Target, DNA polymerase V from Cellvibrionaceae: MNIAETLPTAIQTQLTLPLYLHSAQAGFDSPADEDEPGVDLNDLLVRRAATTFCARVRGELMRDDGLFDGDLLIVDRSLYPAHGDIVVAALDGELLCRRLDLRNSRLLAADSSAEPLSLHDSADLRIEGVVTGSVRQHR

Starting binder: SDEDLAAELYHQRGSRILRYRLNLVLFDDGELGGLFYPVPEDDDPDAALRRRIAHAFGRRVLASLAAYQAAGETDLERIAADFAEDFERFAQ

Computed backbone of the complex, before any changes:
């Protein structure tokens, strides 16, 4: 299994967090530029809430593309997939996370032992959205 | 650098319009790539039909792109217009 779950995006409030810049001369705790606004993770990660959903990665098929078991993917259904995008696709009732290869008309895992999925070989394969970001929790 | 074109194709089924996306890419070395798929929709009563159409026409798109590539064609707008016209006949 490559996608464990999907979650709708619900944005109810803004949460602006301080942004700190590392400086070798001032150390990590140096204040950010006084004009630098904080960060709201919803604003950073979600451009179109109405077309965006989350999906959780399971397994290691995309590890060499930097996506690890338990990562949360931010997926936008409204985007046109481009060559090289990471996409969420549906096949036979399951969701998969793969890289789009339009040169060879395939969906690729980041693991050479996993067989590429040929586009248009199965009527049940469809792209559900483009992965625009990911979040990994370390605790 | 690569050139991309995205277009929407459709066919009418009674009072409903079934929508599809066509993505084309022209790579720096002259190769052509493409993707044809149904526009994602919630609660789609024609989901199975749209998948079958997209699968069948998608294979036609790939075969035609191989022919365009062999002919040295690089005008993605013309190619997309040809596919839109072909799709109208295909979906009859």
């Amino acid at each position: 299994m490559n996608i464990a779950e999907t979650l709708p995006t619900a944005i109810q409030t803004q949460l602006t967090l301080p942004l700190y810049l590392h400086s070798a001369q001032a150390g990590f705790d140096s204040p950010a530029d006084e004009d630098e606004p904080g960060v709201d993770l919803n604003d950073l990660l979600v451009r179109r809430a109405a077309t965006t959903f989350c999906a959780r990665v399971r397994g290691e098929l995309m590890r060499d593309d930097g996506l690890f078991d338990g990562d949360l993917l931010i997926v936008d259904r409204s985007l046109y997939p481009a060559h090289g995008d990471i996409v969420v696709a549906a096949l036979d009732g399951e969701l998969l996370c793969r890289r789009l290869d339009l040169r060879n008309s395939r969906l690729l895992a980041a693991d050479s032992s996993a067989e590429p999925l040929s586009l248009h070989d199965s009527a049940d394969l469809r792209i559900e959205g483009v992965v625009t970001g990911s979040v990994r929790q370390h605790r | 650098s690569d050139e991309d074109l995205a277009a929407e194709l459709y066919h009418q089924r009674g009072s409903r319009i079934l929508r599809y996306r066509l993505n084309l890419v022209l790579f720096d070395d002259g190769e052509l790539g493409g993707l044809f798929y149904p526009v994602p929709e919630d609660d789609d009563p024609d989901a199975a039909l749209r998948r079958r159409i997209a699968h069948a026409f998608g294979r036609r798109v790939l075969a035609s792109l191989a022919a365009y590539q062999a002919a040295g064609e690089t005008d993605l707008e013309r190619i997309a217009a040809d596919f839109a016209e072909d799709f109208e006949r295909f979906a009859q």

All structures and changes in binding described here were predicted, and none was measured.

## Variant 1

The edit R51→S replaced an arginine in the binder's first helix that lay against target R126, another positive residue. It would seem that this left predicted affinity higher, and the variant became the working design. S51 only grazed target A123 and R126, while binder Y37 and P40 gained contacts with target I127 and E128, respectively. Relief of charge repulsion, crowding or both may have helped.

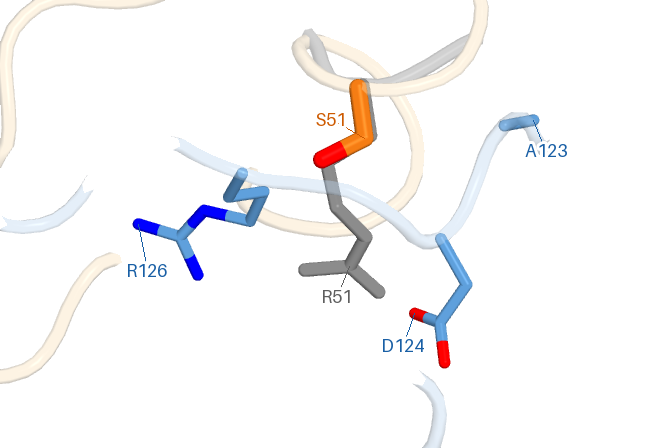
R51→S beside target A123, D124 and R126, with the old side chain gray, the new one orange and target residues blue. Only one of the repeated predictions is pictured each time, with dashes for its possible hydrogen bonds; the discussion ignores those that don't recur across predictions.

## Variant 2

A6→I + F27→Y + L62→W changed residues that touched the target at Y80, at H83, L102 and R103, and at S105 and H120, respectively. With the working design as reference, computed affinity decreased sharply, and the edits were dropped. No reliable binding arrangement emerged. The larger side chains may have crowded the interface, but none could be singled out.

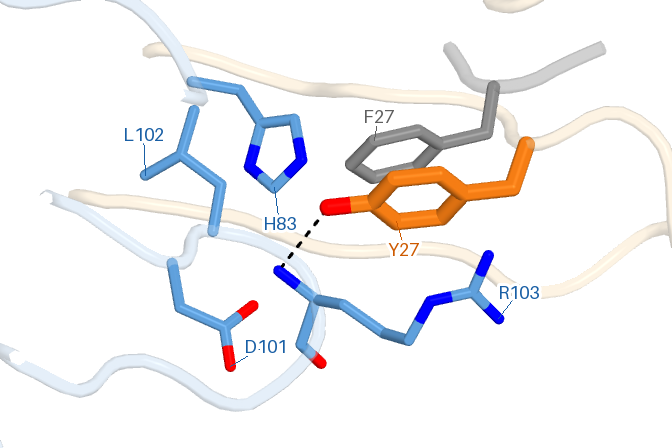
F27→Y with target H83, D101, L102 and R103.

## Variant 3

R21→L + D42→S + R52→S removed three charges from the binder. R21, in strand 2, had touched target Y80 and hydrogen-bonded to the backbone of target R77. Loop residue D42 had formed a salt bridge with that same arginine, and R52 had brushed target A123. This combination worsened modelled binding greatly and was discarded. The binder could not be placed with confidence, possibly because both polar links to target R77 were removed together.

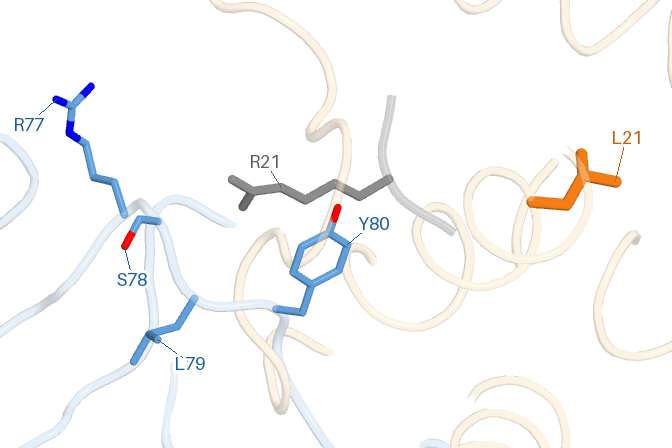
R21→L, laid onto the earlier design's pose, with target R77, S78, L79 and Y80.

## Variant 4

L62→A shortened a helix 1 side chain that rested on target S105 and H120. Versus the working design, the variant was predicted to be about as good a binder and was not kept. A62 still touched target H120, and binder R21 gained hydrogen bonds to the target backbone at S78 and L79. The full bulk of leucine seemed dispensable.

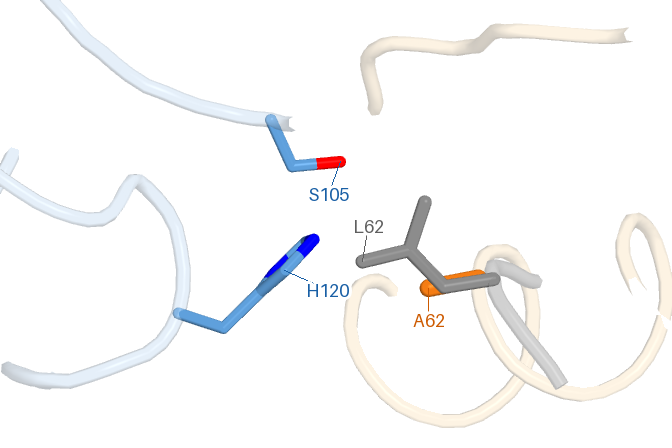
L62→A with target S105 and H120.

## Variant 5

N23→F + F27→E + G34→V altered binder strands 2 and 3. N23 had touched target Y80 and hydrogen-bonded to the P81 backbone, F27 had covered target H83, L102 and R103, and G34 had skimmed target L102 and S105. The edits appeared to leave predicted affinity far lower and were rejected. The modelled complex was too uncertain to assign contacts. Loss of the ring at position 27 and added bulk at the other sites were both plausible causes.

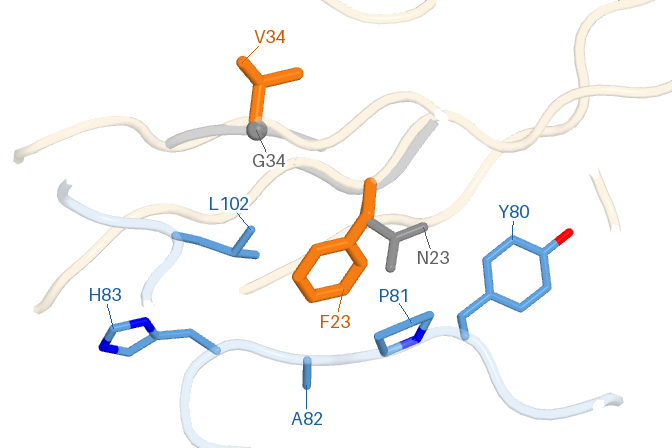
N23→F + G34→V, laid onto the earlier design's pose, with target Y80, P81, A82, H83 and L102.

## Variant 6

A6→I, now alone, enlarged a strand 1 residue that sat against target Y80. Relative to the working design, computed affinity was roughly maintained, and alanine stayed. I6 kept the contact, and binder L35 reached target I127, but binder R21, N23 and V25 each lost an interaction. This edit by itself therefore did not account for variant 2.

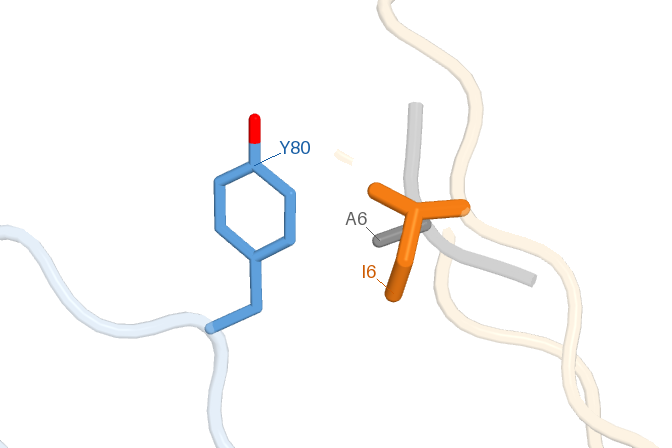
A6→I with target Y80.

## Variant 7

E31→K reversed the charge of a strand 3 residue that lay along target R103 and formed a salt bridge with it. The edit tended to leave modelled binding alone and was not carried forward. K31 still leaned on the arginine without the bridge, suggesting that this charge pair contributed little.

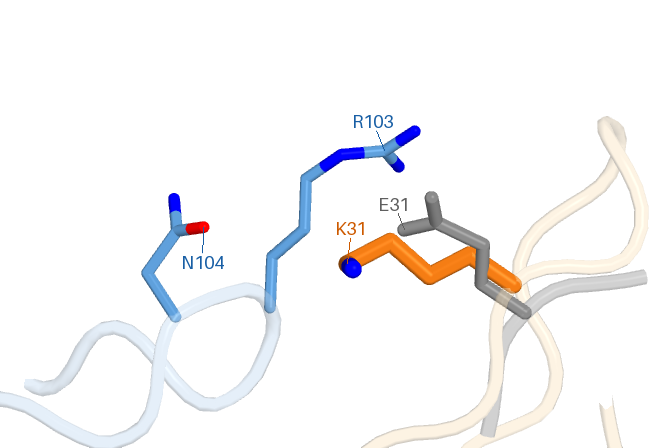
E31→K with target R103 and N104.

## Variant 8

R52→Y placed an aromatic ring at a helix 1 position that scarcely reached target A123. The variant was expected to bind about as well as the working design, which remained unchanged. Y52 made the same marginal contact, and binder P40 came to touch target R77. Position 52 probably lay too far toward the edge to matter much.

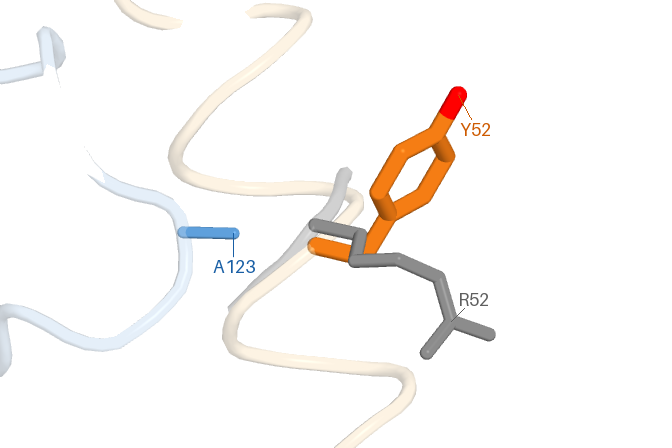
R52→Y with target A123.

## Variant 9

G58→I added a branched side chain to helix 1, where glycine had lightly touched target H120. It would seem that predicted affinity stayed about where it was, and the edit was not adopted. I58 settled against the histidine, so there was apparently room for it, but the added contact brought no evident benefit.

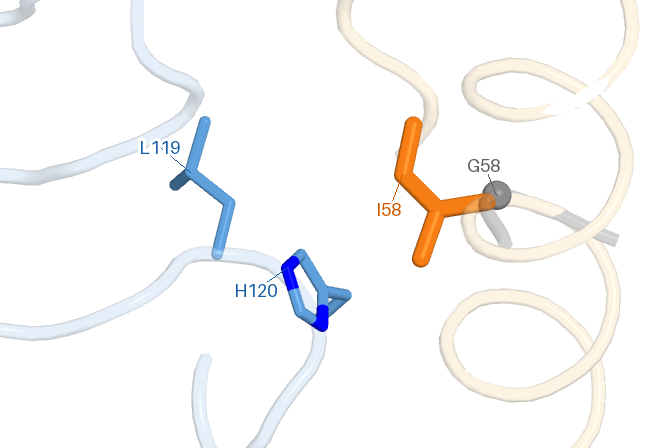
G58→I with target L119 and H120.

## Variant 10

S51→E put a negative charge where serine had grazed target A123 and R126. Compared with the working design, computed affinity decreased, so serine was retained. E51 did form a salt bridge with target R126. However, despite some gains elsewhere, binder Y37 and P40 lost the contacts acquired in variant 1, and binder H55 lost its hydrogen bond to the target H120 backbone. Since serine outperformed long residues of either charge, small size probably mattered more here than charge pairing.

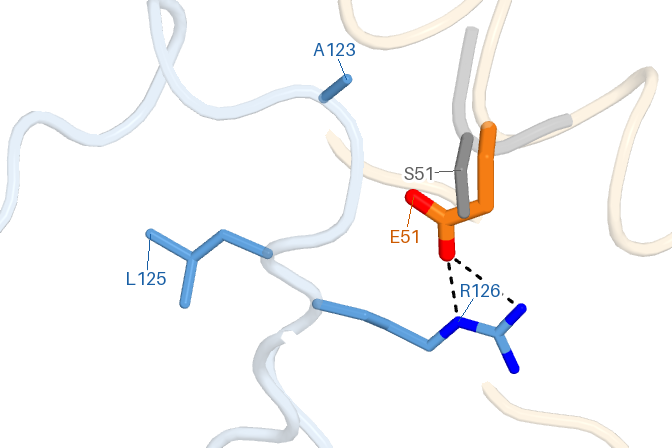
S51→E with target A123, L125 and R126.

## Variant 11

D4→Y + V25→A + H55→N spanned strand 1, strand 2 and helix 1. D4 had made no consistent contact, V25 had touched target L102, and H55 had lain against target H120, S122 and A123, hydrogen-bonding to the H120 backbone. Together the edits improved modelled binding, and this variant became the working design.

Y4 rested on target A82 and hydrogen-bonded to the H83 backbone, while A25 hardly reached target L102. N55 stayed against target H120 and bonded to the A123 backbone. The new foothold at position 4 and the compact amide at 55 could each have helped, but their effects were not separated.

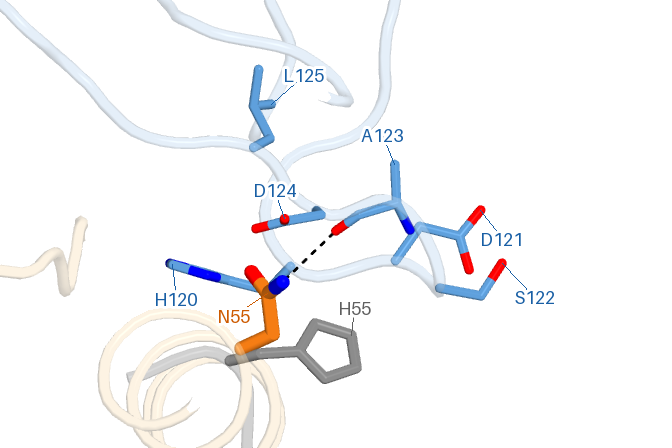
H55→N with target H120, D121, S122, A123, D124 and L125.

## Variant 12

N23→V + F27→W changed strand 2, where N23 touched target Y80 and bonded to the P81 backbone, and F27 now touched only target H83 and R103. Versus the working design, the variant was predicted to be the stronger binder and took its place.

V23 kept the contact with target Y80 but gave up the hydrogen bond, and W27 spanned target H83, L102 and R103. Binder S51 and N55 also gained hydrogen bonds to the target backbone at A123 and L125, respectively. The broad indole ring may have covered its patch better, and valine generally suits strands, so either edit could have contributed.

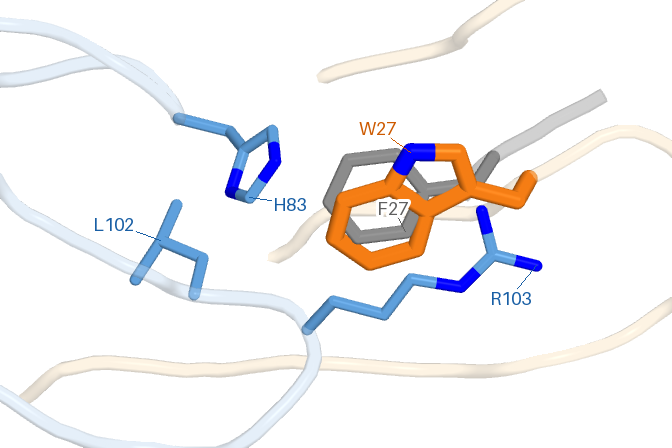
F27→W with target H83, L102 and R103.

## Variant 13

Y4→W + P40→K + R59→N affected three separate sites. Y4 had engaged target A82 and the H83 backbone, loop residue P40 had touched target R77 and E128, and R59 had lain on target H120 and bonded to its backbone. The edits seemed to leave predicted affinity lower and were set aside.

W4 touched target Y80 and A82 but lacked tyrosine's hydrogen bond. K40 formed a salt bridge with target E128 while approaching the like-charged R126, and binder D42 lost its bridge to target R77. N59 preserved the arginine's interactions, making positions 4 and 40 the likelier, though unproven, causes.

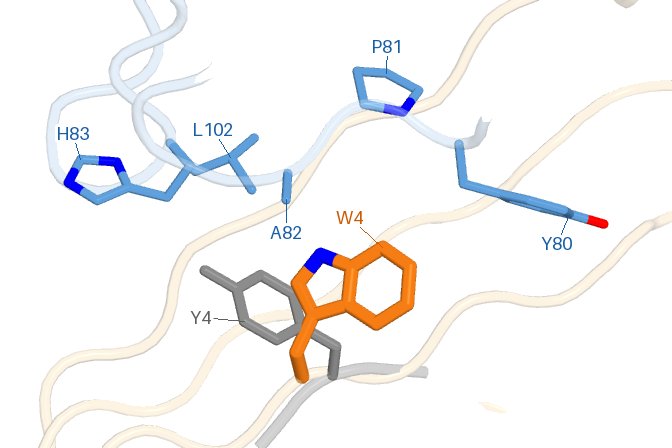
Y4→W with target Y80, P81, A82, H83 and L102.

## Variant 14

L35→E introduced a charge in strand 3, where leucine nestled against target L119 and I127. With the working design as reference, computed affinity fell steeply, and leucine was kept. E35 hydrogen-bonded to target S105 and H120 and still touched L119, but no longer I127. Hydrogen bonds from the binder F36 backbone to target H120 and from binder S51 to target A123 also disappeared. The new bonds probably could not repay the cost of stripping water from a carboxylate in a hydrophobic patch.

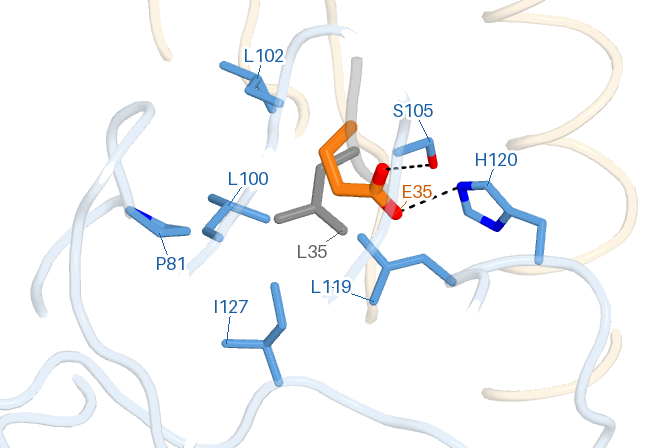
L35→E with target P81, L100, L102, S105, L119, H120 and I127.

## Variant 15

A6→S + S51→R + N55→H added a hydroxyl beside target Y80 and restored two starting residues. S51 had bonded to the target A123 backbone, and N55 to target H120 and the backbone of S122, A123 and L125. This set worsened modelled binding and was not retained.

S6 still touched target Y80, and R51 formed a salt bridge with target D124 but again sat near R126. H55 lay on target H120, S122 and A123, bonding only to the H120 backbone. A thinner hydrogen-bond network and renewed repulsion were likely explanations, although a cost from S6 could not be excluded.

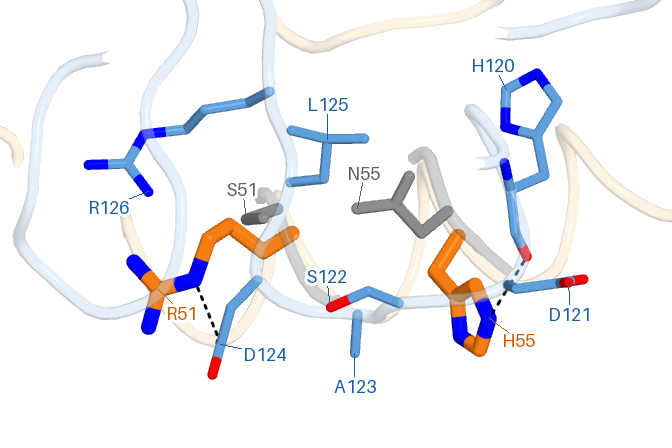
S51→R + N55→H with target residues H120 through R126.

## Variant 16

E31→V removed the binder carboxylate that lay alongside and paired with target R103. The variant was predicted to be about as good a binder as the working design and was not adopted. V31 maintained contact without the salt bridge. Together with variant 7, this suggested that position 31 needed no particular charge.

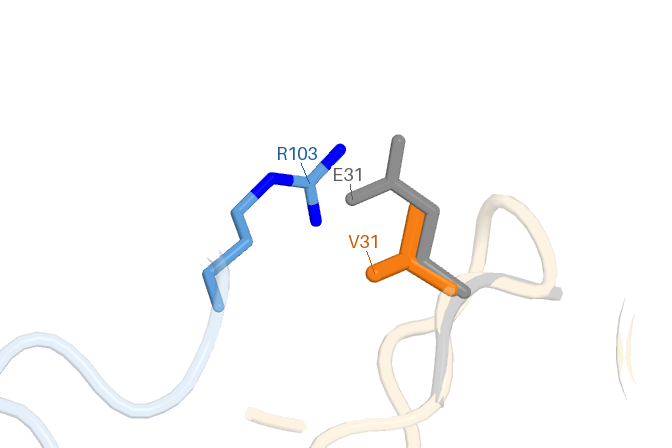
E31→V with target R103.

## Variant 17

A6→S + D29→T + R59→Y changed the alanine against target Y80, a loop aspartate salt-bridged to target R103, and the arginine that lay on target H120 and bonded to its backbone. It would seem that the edits left predicted affinity lower, and they were dropped.

S6 kept its contact, but T29 and Y59 only brushed their target partners, and binder N55 lost hydrogen bonds to target H120 and L125. Weaker polar anchoring at either site may have been responsible, though no edit was tested alone.

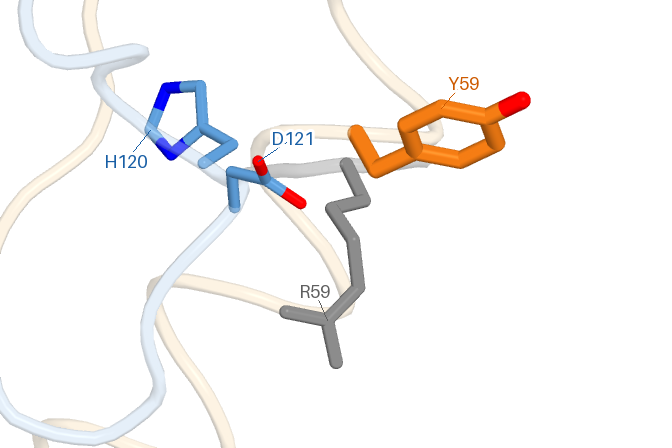
R59→Y with target H120 and D121.

## Final design

The best design was variant 12, which carried D4→Y + N23→V + V25→A + F27→W + R51→S + H55→N. It was predicted to bind far better than the starting binder, with a confidently modelled interface.

Final sequence: SDEYLAAELYHQRGSRILRYRLVLALWDDGELGGLFYPVPEDDDPDAALRSRIANAFGRRVLASLAAYQAAGETDLERIAADFAEDFERFAQ

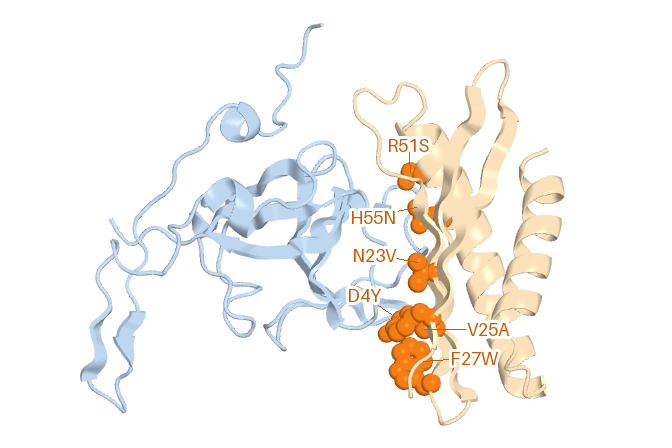
The final complex, with the target pale blue, the binder pale orange and side chains that differ from the start as orange spheres.

## What the predictions favored

Along the binder's strands, the predictions favored hydrophobic and aromatic side chains. The clearest case was L35 against target L119 and I127. The best design also placed W27 across target H83, L102 and R103, Y4 at target A82 and H83, and A6 and V23 against target Y80, although Y4, V23 and W27 arrived only in combined edits. Binder Y37, on target P81 and I127, was never varied.

In the helix, compact polar residues were favored, with S51 and N55 hydrogen-bonding to the target loop between H120 and L125. Binder R21 and D42 at target R77, binder D29 at target R103 and binder R59 at target H120 seemed worth preserving, again on evidence from combined edits. Binder positions 6, 31, 52, 58 and 62 tolerated the single edits tried, without gain.

The predictions argued most directly against a carboxylate at binder position 35 and a long charged residue at 51, even where these made new hydrogen bonds or a salt bridge.